The surface of the addiction module toxin RelE, a bacterial protein, posed a mixed chemical problem. Long, positively charged side chains lay beside exposed hydrophobic groups and a glycine-rich loop, so an antibody Fv had to accommodate charge, cover nonpolar surface and pair with bare backbone all at once. All structures and changes in binding described here were computational predictions, unconfirmed by measurement.

Target sequence: MQVVYSQTSAKQLKKLPKNTQVKTLQIINKLKQNPLSGKPLQGGFKHLRSLRIWPYRIVYLFNSNNQTIFINVIQHRKDVYK

Starting Fv: VH: QVQLQESGPGLVKPSETLSLTCTVSGGSSDSRIKLWGWIRQPPGKGLEWIGSILSFGGTAYNPSLKSRVTISVDTSKNQFSLKMNSMTAADTAVYYCARLDYDLFSDDSDYVSLLFDYWGQGTLVTVSS VL: QSALTQPPSVSGAPGQRVAISCTGSSANISVDHNVHWYQQLPRTAPKLLIYGNKYRPSGVPDRFSGSQSGTSASLVITGLQPEDEADYFCQSWDTSLGRFVFGTGTKVTVL

The predicted pose of the binder on its target:
């Protein structure tokens, strides 16, 4: 199981408070063991999922063909849209 | 800012195939998954989602249209496209391309929804003999 | 029938308050199904107006507000202006139908 970060999510991870970085990495490591544990996004894309790590969310894609978890965004729920 | 522009024929004969292209400009070049969609609006009526596509492929279609719709993406050209077979007069509408984005602002839900944050200007497609 | 129902029209004089309802079901409006709103000015494309039930994108005046309760959502315009004359659509994801649904649309007329 491989984990790949988008350029955006890598930057977002680095900006998190240290205790939240540790918690986020622990949850991503658990995701490698159960890649379908996140909730499907509401939009019909079965491979695109999210996890809630209050007050943050992770949007990720699981590709079972190449055993890859792609971390798309890690974002604070209060970040201003646009 | 992201800008989207539809292109394609404005007139299609009954039973023929509609082919539209959306050209995307002004966006970021990061490796983040992009989400694109097609929506239509019959004259004087409401909006109907046709389908959506991820930048790496993977599609989601309106079940009522799925049998005759194909959406594709060409990231090297910053384009995505719509093909719709077997056009009829009922398919006469303004066709919009749009970007989908995540609604991450939810206090009490584990779910993430999607919204349409940037729209093209639309192109009228008339189905007539 | 449409999955999201809106009144066909509402009207108000400049400066007044108007409200637009969006009525759905637990499959498309709930604590797990956020509602987004779009403004469509005459002969233009829709524009995102409200997202996540209540948040305004940058550039949207604070006289526009949204809320969600039960299986319904509401868009409120206070201090109604002539430029607010447009069609307004709600939108959500319907889990039962497996599709995005847009409301039937509401024409706002400024008297």
């Amino acid at each position: 199981m491989q984990v790949v970060y988008s350029q955006t999510s890598a930057k977002q991870l680095k900006k998190l408070p240290k205790n939240t970085q540790v918690k986020t990495l622990q949850i991503i490591n658990k995701l490698k063991q159960n890649p379908l544990s996140g909730k499907p996004l509401q939009g019909g894309f079965k491979h695109l999922r999210s996890l809630r790590i209050w007050p943050y969310r992770i949007v990720y894609l699981f590709n079972s063909n190449n055993q890859t978890i792609f971390i798309n965004v890690i974002q604070h729920r209060k970040d201003v849209y646009k | 800012q992201v800008q989207l522009q539809e292109s394609g024929p404005g007139l299609v004969k009954p039973s023929e195939t509609l082919s539209l292209t959306c050209t995307v400009s002004g966006g970021s070049s990061d490796s983040r998954i992009k989400l694109w969609g097609w929506i239509r609006q019959p004259p004087g009526k409401g909006l109907e989602w046709i389908g959506s596509i991820l930048s790496f492929g993977g599609t989601a279609y309106n079940p009522s249209l799925k049998s005759r719709v194909t959406i594709s993406v060409d990231t090297s050209k910053n384009q995505f496209s719509l093909k719709m077979n077997s056009m009829t007069a009922a398919d006469t509408a303004v066709y919009y391309c749009a970007r989908l984005d995540y609604d991450l602002f939810s206090d009490d839900s584990d779910y993430v929804s999607l919204l349409f944050d940037y729209w093209g200007q639309g192109t009228l497609v008339t189905v007539s003999s | 029938q449409s999955a999201l129902t809106q009144p066909p029209s509402v009207s108000g004089a400049p400066g007044q308050r108007v409200a637009i309802s969006c009525t759905g079901s637990s499959a498309n409006i709930s604590v797990d199904h956020n509602v987004h709103w779009y403004q469509q000015l005459p002969r233009t494309a829709p524009k995102l107006l409200i997202y996540g039930n209540k948040y305004r994108p940058s550039g949207v005046p604070d006289r526009f507000s949204g809320s969600q309760s039960g299986t319904s959502a509401s868009l409120v315009i206070t201090g109604l202006q002539p430029e607010d004359e447009a069609d307004y659509f709600c939108q959500s994801w319907d889990t039962s139908l497996g599709r995005f649904v847009f409301g039937t649309g509401t024409k706002v007329t400024v008297l």

Residues were numbered sequentially along each chain rather than by an antibody scheme. Each candidate was built on, and compared with, the best design so far, called the template.

The first candidate carried heavy-chain D107E in CDR-H3, where the aspartate formed a salt bridge with target R77 and a backbone hydrogen bond to target R52. The predicted change was neutral, and the template stood. Glutamate replaced both interactions with a backbone hydrogen bond to R77, suggesting that the original geometry was not essential.

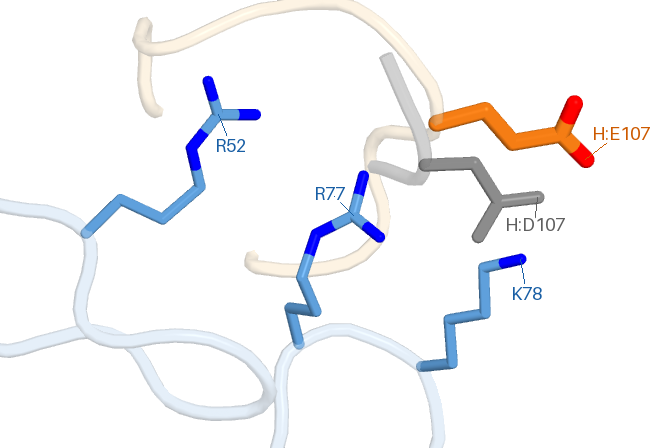
Heavy-chain D107E near target R52, R77 and K78, with the old side chain gray, the new one orange and target residues blue. Only one of the repeated predictions is pictured each time, with dashes for its possible hydrogen bonds; the discussion ignores those that don't recur across predictions.

Heavy-chain A60H/L114T altered a CDR-H2 alanine lying against target G44 and F45 and a CDR-H3 leucine that also touched F45. In silico, affinity declined, and the pair was dropped. Histidine added hydrogen bonds to the target backbone at G44 and K46, and threonine one at Q42. Polar groups beside F45 may have cost more in lost hydration than these bonds repaid, although neither replacement was tested alone.

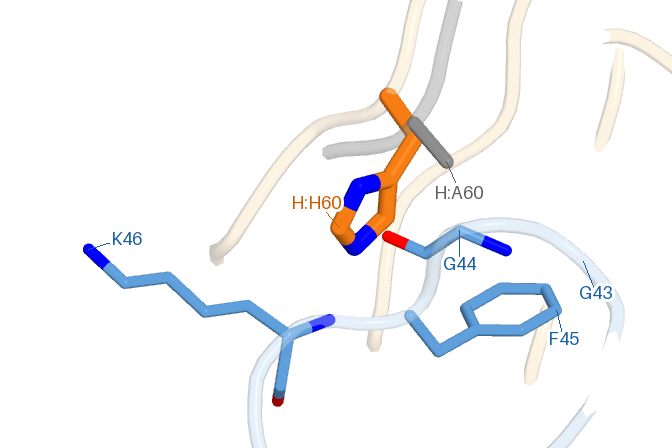
Heavy-chain A60H beside target G43, G44, F45 and K46.

Heavy-chain T59V in CDR-H2 was combined with light-chain F100I in CDR-L3. The threonine grazed target F45, and the phenylalanine rested on target G43. This candidate was expected to bind as strongly as the template and was not kept. Valine remained peripheral and isoleucine made no lasting contact, so the ring on G43 appeared dispensable.

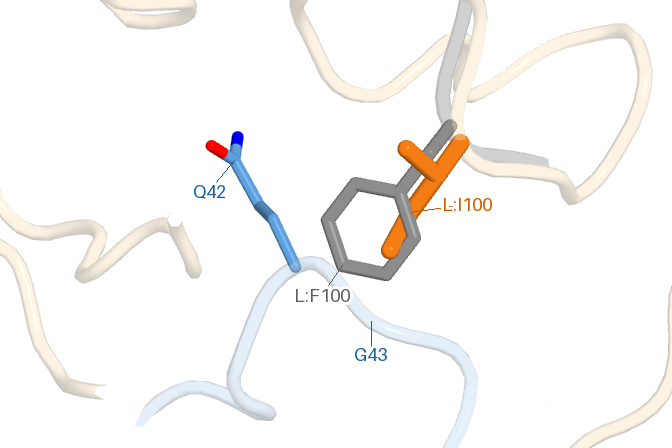
Light-chain F100I near target Q42 and G43.

Heavy-chain G58L with light-chain Y51Q replaced a CDR-H2 glycine at the edge of target F45 and a framework tyrosine against target Y81. The computed result was neutral, leaving the template in place. Leucine only brushed target F45 and H47, while glutamine lost the Y81 contact. Both positions may have been marginal, or small effects may have cancelled.

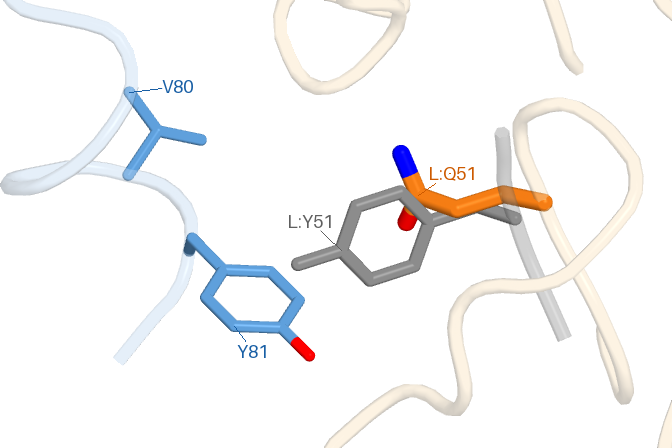
Light-chain Y51Q near target V80 and Y81.

In heavy-chain D30Y/S106N, the original CDR-H1 aspartate hydrogen-bonded to target T8, and the CDR-H3 serine used its backbone to bond to target R57. Modelled affinity was on par with the template, which was retained. Tyrosine lay against target Q7 and K11 and hydrogen-bonded to K11, apparently an even trade. Asparagine preserved the R57 bond, which needed no particular side chain.

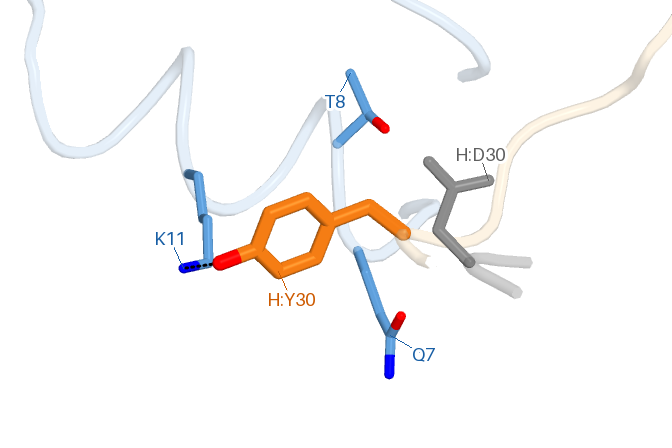
Heavy-chain D30Y beside target Q7, T8 and K11.

Heavy-chain S31D/D110E came next. The CDR-H1 serine hydrogen-bonded to the backbone of target Q7, while the CDR-H3 aspartate touched target K39 and made backbone hydrogen bonds to target S50 and R57. This candidate was predicted to bind more strongly and became the template. The new aspartate kept the Q7 bond and added packing against target S6 and Q7, whereas glutamate kept K39 but lost both backbone bonds. An acid near the start of a helix, here target Q7 and T8, can be favorable, but the pair did not separate the contributions.

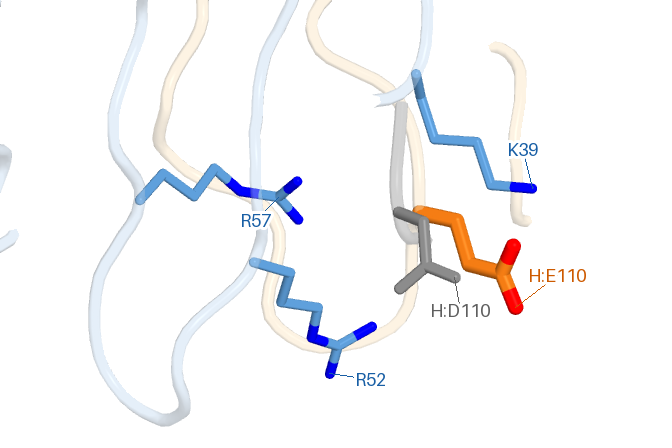
Heavy-chain D110E near target K39, R52 and R57.

Heavy-chain F105R replaced a CDR-H3 phenylalanine lying against target R77 and K78. The prediction was an improvement, and arginine was carried forward. The new residue made a backbone hydrogen bond to R77 and packed against target V80, while heavy-chain D107, V112 and L114 gained contacts with target R77, R57 and L41, respectively. Better seating of the loop may have outweighed a few contacts lost elsewhere and the positive charge placed near R77. Charge matching alone would not have anticipated this result.

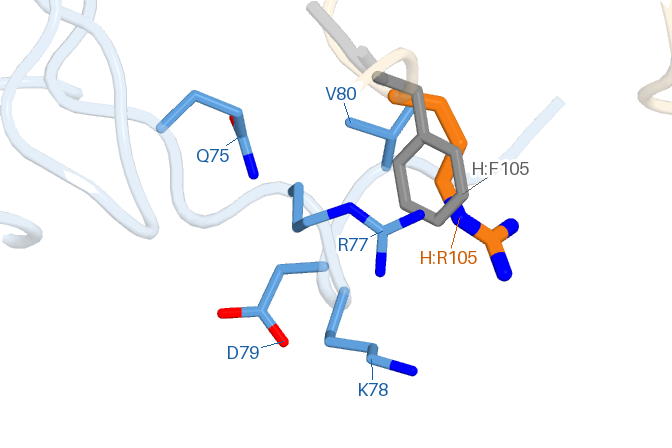
Heavy-chain F105R beside target Q75, R77, K78, D79 and V80.

Heavy-chain Y111L with light-chain Y51F changed a CDR-H3 tyrosine spanning target K39, P40 and Q42 and the framework tyrosine, which now lay against target K82. Computed affinity fell, and neither replacement was kept. Leucine no longer reached P40, phenylalanine lost K82, and heavy-chain L114 left target L41. Reduced coverage of the target loop was a plausible cause, though the light-chain change could have contributed.

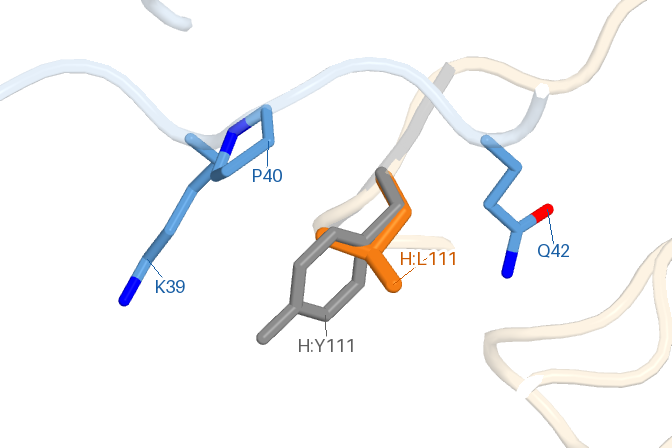
Heavy-chain Y111L beside target K39, P40 and Q42.

Light-chain D32G removed a CDR-L1 side chain from a residue whose backbone hydrogen-bonded to target Q42. Binding was expected to match the template, which remained unchanged. Glycine made the same bond, suggesting that the carboxylate added little.

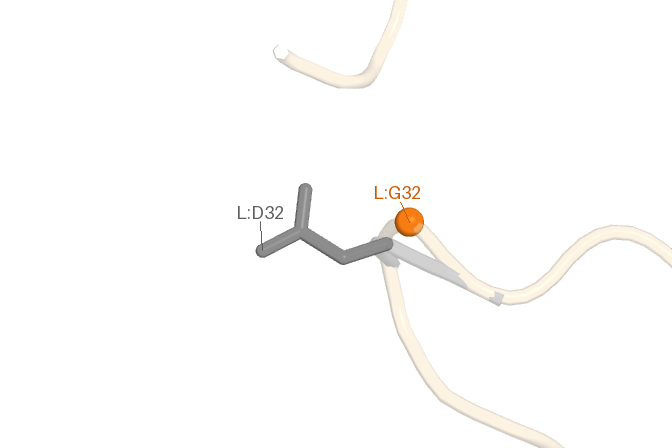
Light-chain D32G, with no target residue close enough to be drawn.

Heavy-chain F56R with light-chain R99A replaced a CDR-H2 phenylalanine that skimmed target L61 and a CDR-L3 arginine without stable target contact. The computed outcome was a setback, and both were discarded. The new arginine lay against target F70, and alanine made no lasting contact. Heavy-chain D31 lost its packing on target S6 and its bond to Q7, although neighboring residues took up Q7. A charge beside hydrophobic surface or the shifted CDR-H1 might have been responsible.

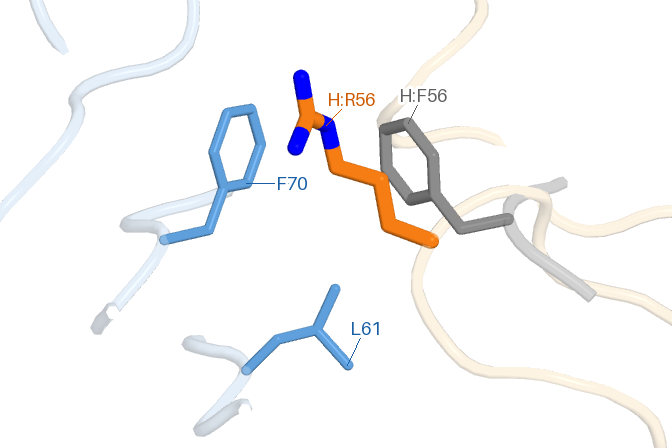
Heavy-chain F56R near target L61 and F70.

Heavy-chain S113P altered a CDR-H3 serine in only glancing contact with target Q42. In silico, affinity dropped below that of the template, and serine stayed. Proline was equally peripheral, but heavy-chain S106 lost its backbone bond to target R57. Because proline restricts backbone angles and lacks an amide hydrogen, it may have disturbed the wider loop.

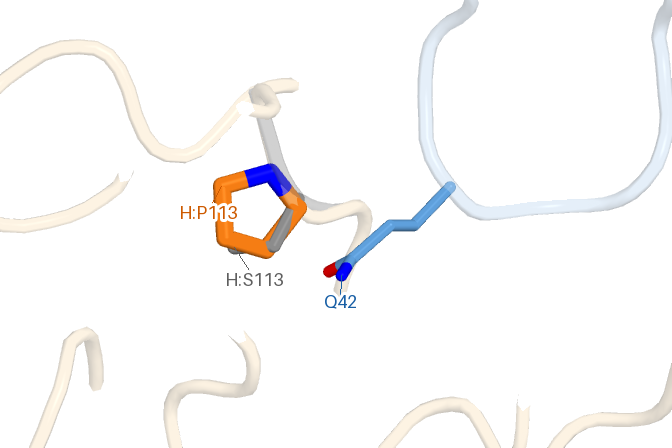
Heavy-chain S113P near target Q42.

Heavy-chain Y102I replaced a CDR-H3 tyrosine that covered target L41 and V59 and hydrogen-bonded to target N72. Predicted binding equalled that of the template, and the replacement was set aside. Isoleucine kept both nonpolar contacts without the hydrogen bond, while heavy-chain E110 gained a salt bridge with target K39. Hydrophobic bulk may have sufficed here, or the new bridge may have compensated.

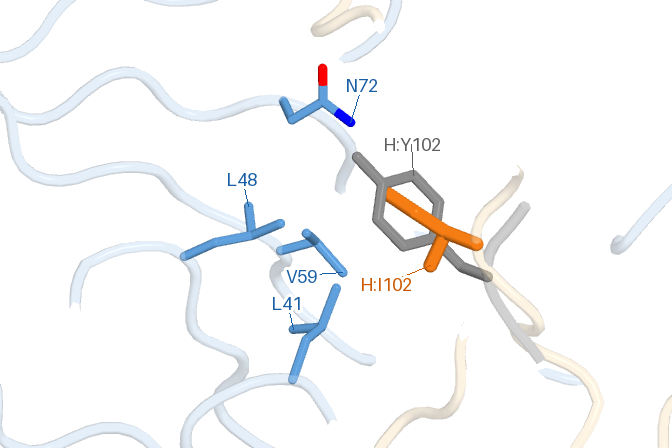
Heavy-chain Y102I among target L41, L48, V59 and N72.

Heavy-chain G58M returned to the glycine bordering target F45. The modelled change was neutral and was not adopted. Methionine reached target F45 and L61, but the added packing brought no evident benefit. Together with the earlier leucine, it suggested a position that tolerated bulk without rewarding it.

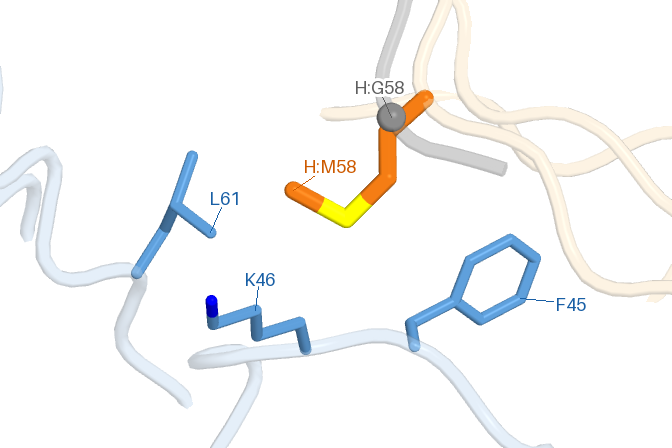
Heavy-chain G58M beside target F45, K46 and L61.

Heavy-chain D108P replaced a CDR-H3 aspartate on the fringe of target R52. Computed affinity was level with the template, which stood. Proline made a backbone hydrogen bond to R52, while heavy-chain D107 lost contact with target W54. This part of the loop apparently accepted a rigid residue and did not need the charge.

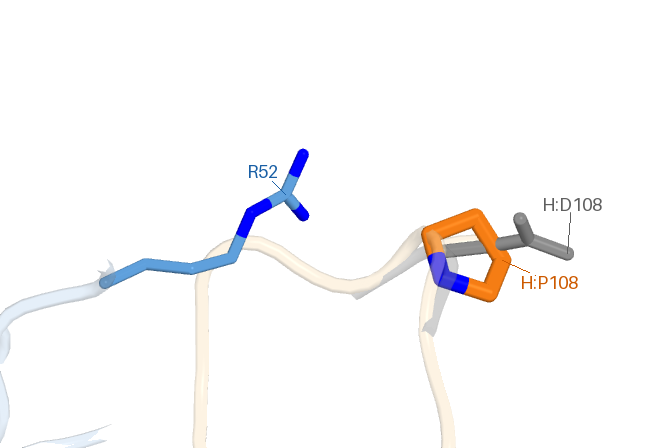
Heavy-chain D108P near target R52.

Light-chain R56A shortened a CDR-L2 arginine that scarcely reached target K82. This candidate was expected to bind as well as the template and was not retained. Alanine had no persistent contact, and any repulsion relieved was presumably too weak to matter.

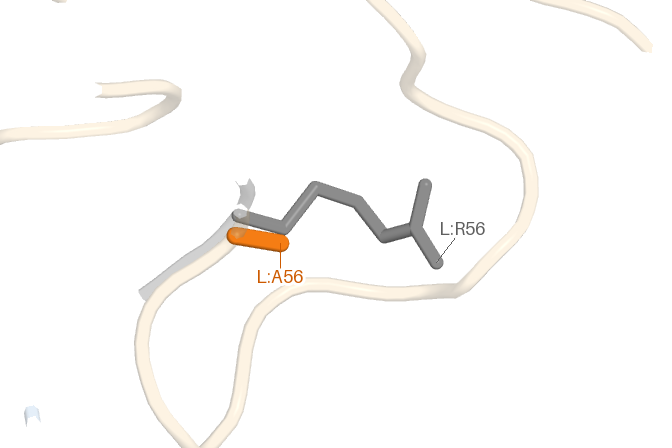
Light-chain R56A, with no target residue within drawing range.

Heavy-chain D31P/Y111Q changed the aspartate engaging target S6 and Q7 and the tyrosine spanning target K39, P40 and Q42. The prediction was a setback, and the template was kept. Proline lost S6 and the Q7 hydrogen bond. Glutamine bonded to Q42 and the P40 backbone but no longer packed against K39 or P40, and heavy-chain L114 again left target L41. Either replacement could have caused the decline, though both candidates lacking this tyrosine had now fared worse.

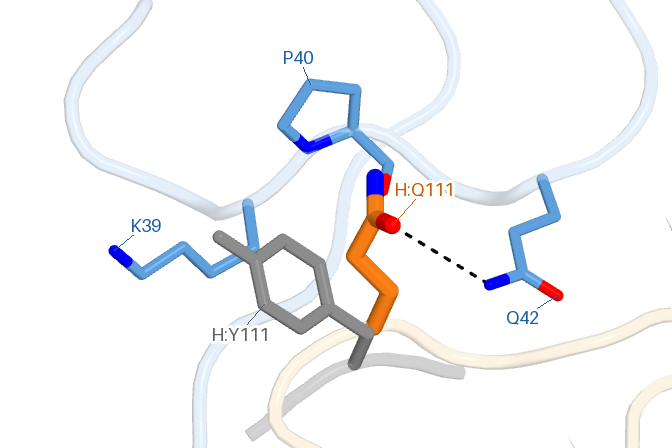
Heavy-chain Y111Q beside target K39, P40 and Q42.

Heavy-chain E110D restored the starting residue where glutamate now formed a salt bridge with target R52. Modelled affinity was on par with the template, so glutamate remained. Aspartate kept the bridge and touched target K39. Either acid thus seemed adequate, which pointed to heavy-chain S31D as the source of the earlier paired gain, although this comparison was made with F105R present.

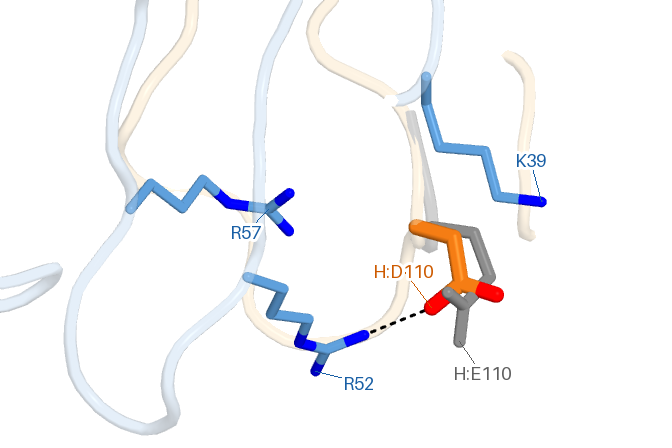
Heavy-chain E110D near target K39, R52 and R57.

The best design overall carried heavy-chain S31D/F105R/D110E and the original light chain. It was predicted to bind far better than the starting Fv, with a confidently modelled interface.

Final Fv: VH: QVQLQESGPGLVKPSETLSLTCTVSGGSSDDRIKLWGWIRQPPGKGLEWIGSILSFGGTAYNPSLKSRVTISVDTSKNQFSLKMNSMTAADTAVYYCARLDYDLRSDDSEYVSLLFDYWGQGTLVTVSS VL: QSALTQPPSVSGAPGQRVAISCTGSSANISVDHNVHWYQQLPRTAPKLLIYGNKYRPSGVPDRFSGSQSGTSASLVITGLQPEDEADYFCQSWDTSLGRFVFGTGTKVTVL

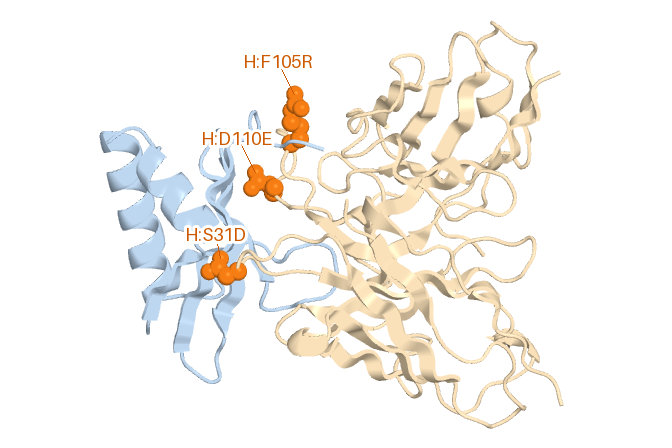
The final complex, with the target pale blue, the binder pale orange and side chains that differ from the start shown as orange spheres.

The predictions favored a binder led by CDR-H3, with backbone hydrogen bonds from heavy-chain S106, D107, S109 and V112 to target R52, R57 and Q42. Acids at heavy-chain 107 and 110, of either length, faced target R77 and R52, while heavy-chain D101 and D117, never varied, paired with target K82. Arginine was preferred to phenylalanine at heavy-chain 105, and aspartate appeared to suit heavy-chain 31 beside target S6 and Q7. Nonpolar coverage came from a bulky residue at heavy-chain 102 over target L41 and V59, heavy-chain I33 against target L61 and F70, and heavy-chain L35, L54 and A60 around target F45. Tyrosine was the safest choice at heavy-chain 111, over target K39 to Q42.

The predictions argued against proline at heavy-chain 113 and, less certainly because the replacements were paired, against proline at heavy-chain 31, arginine at heavy-chain 56 and polar residues at heavy-chain 60 and 114. Additional contacts at the rim did not by themselves improve predicted binding.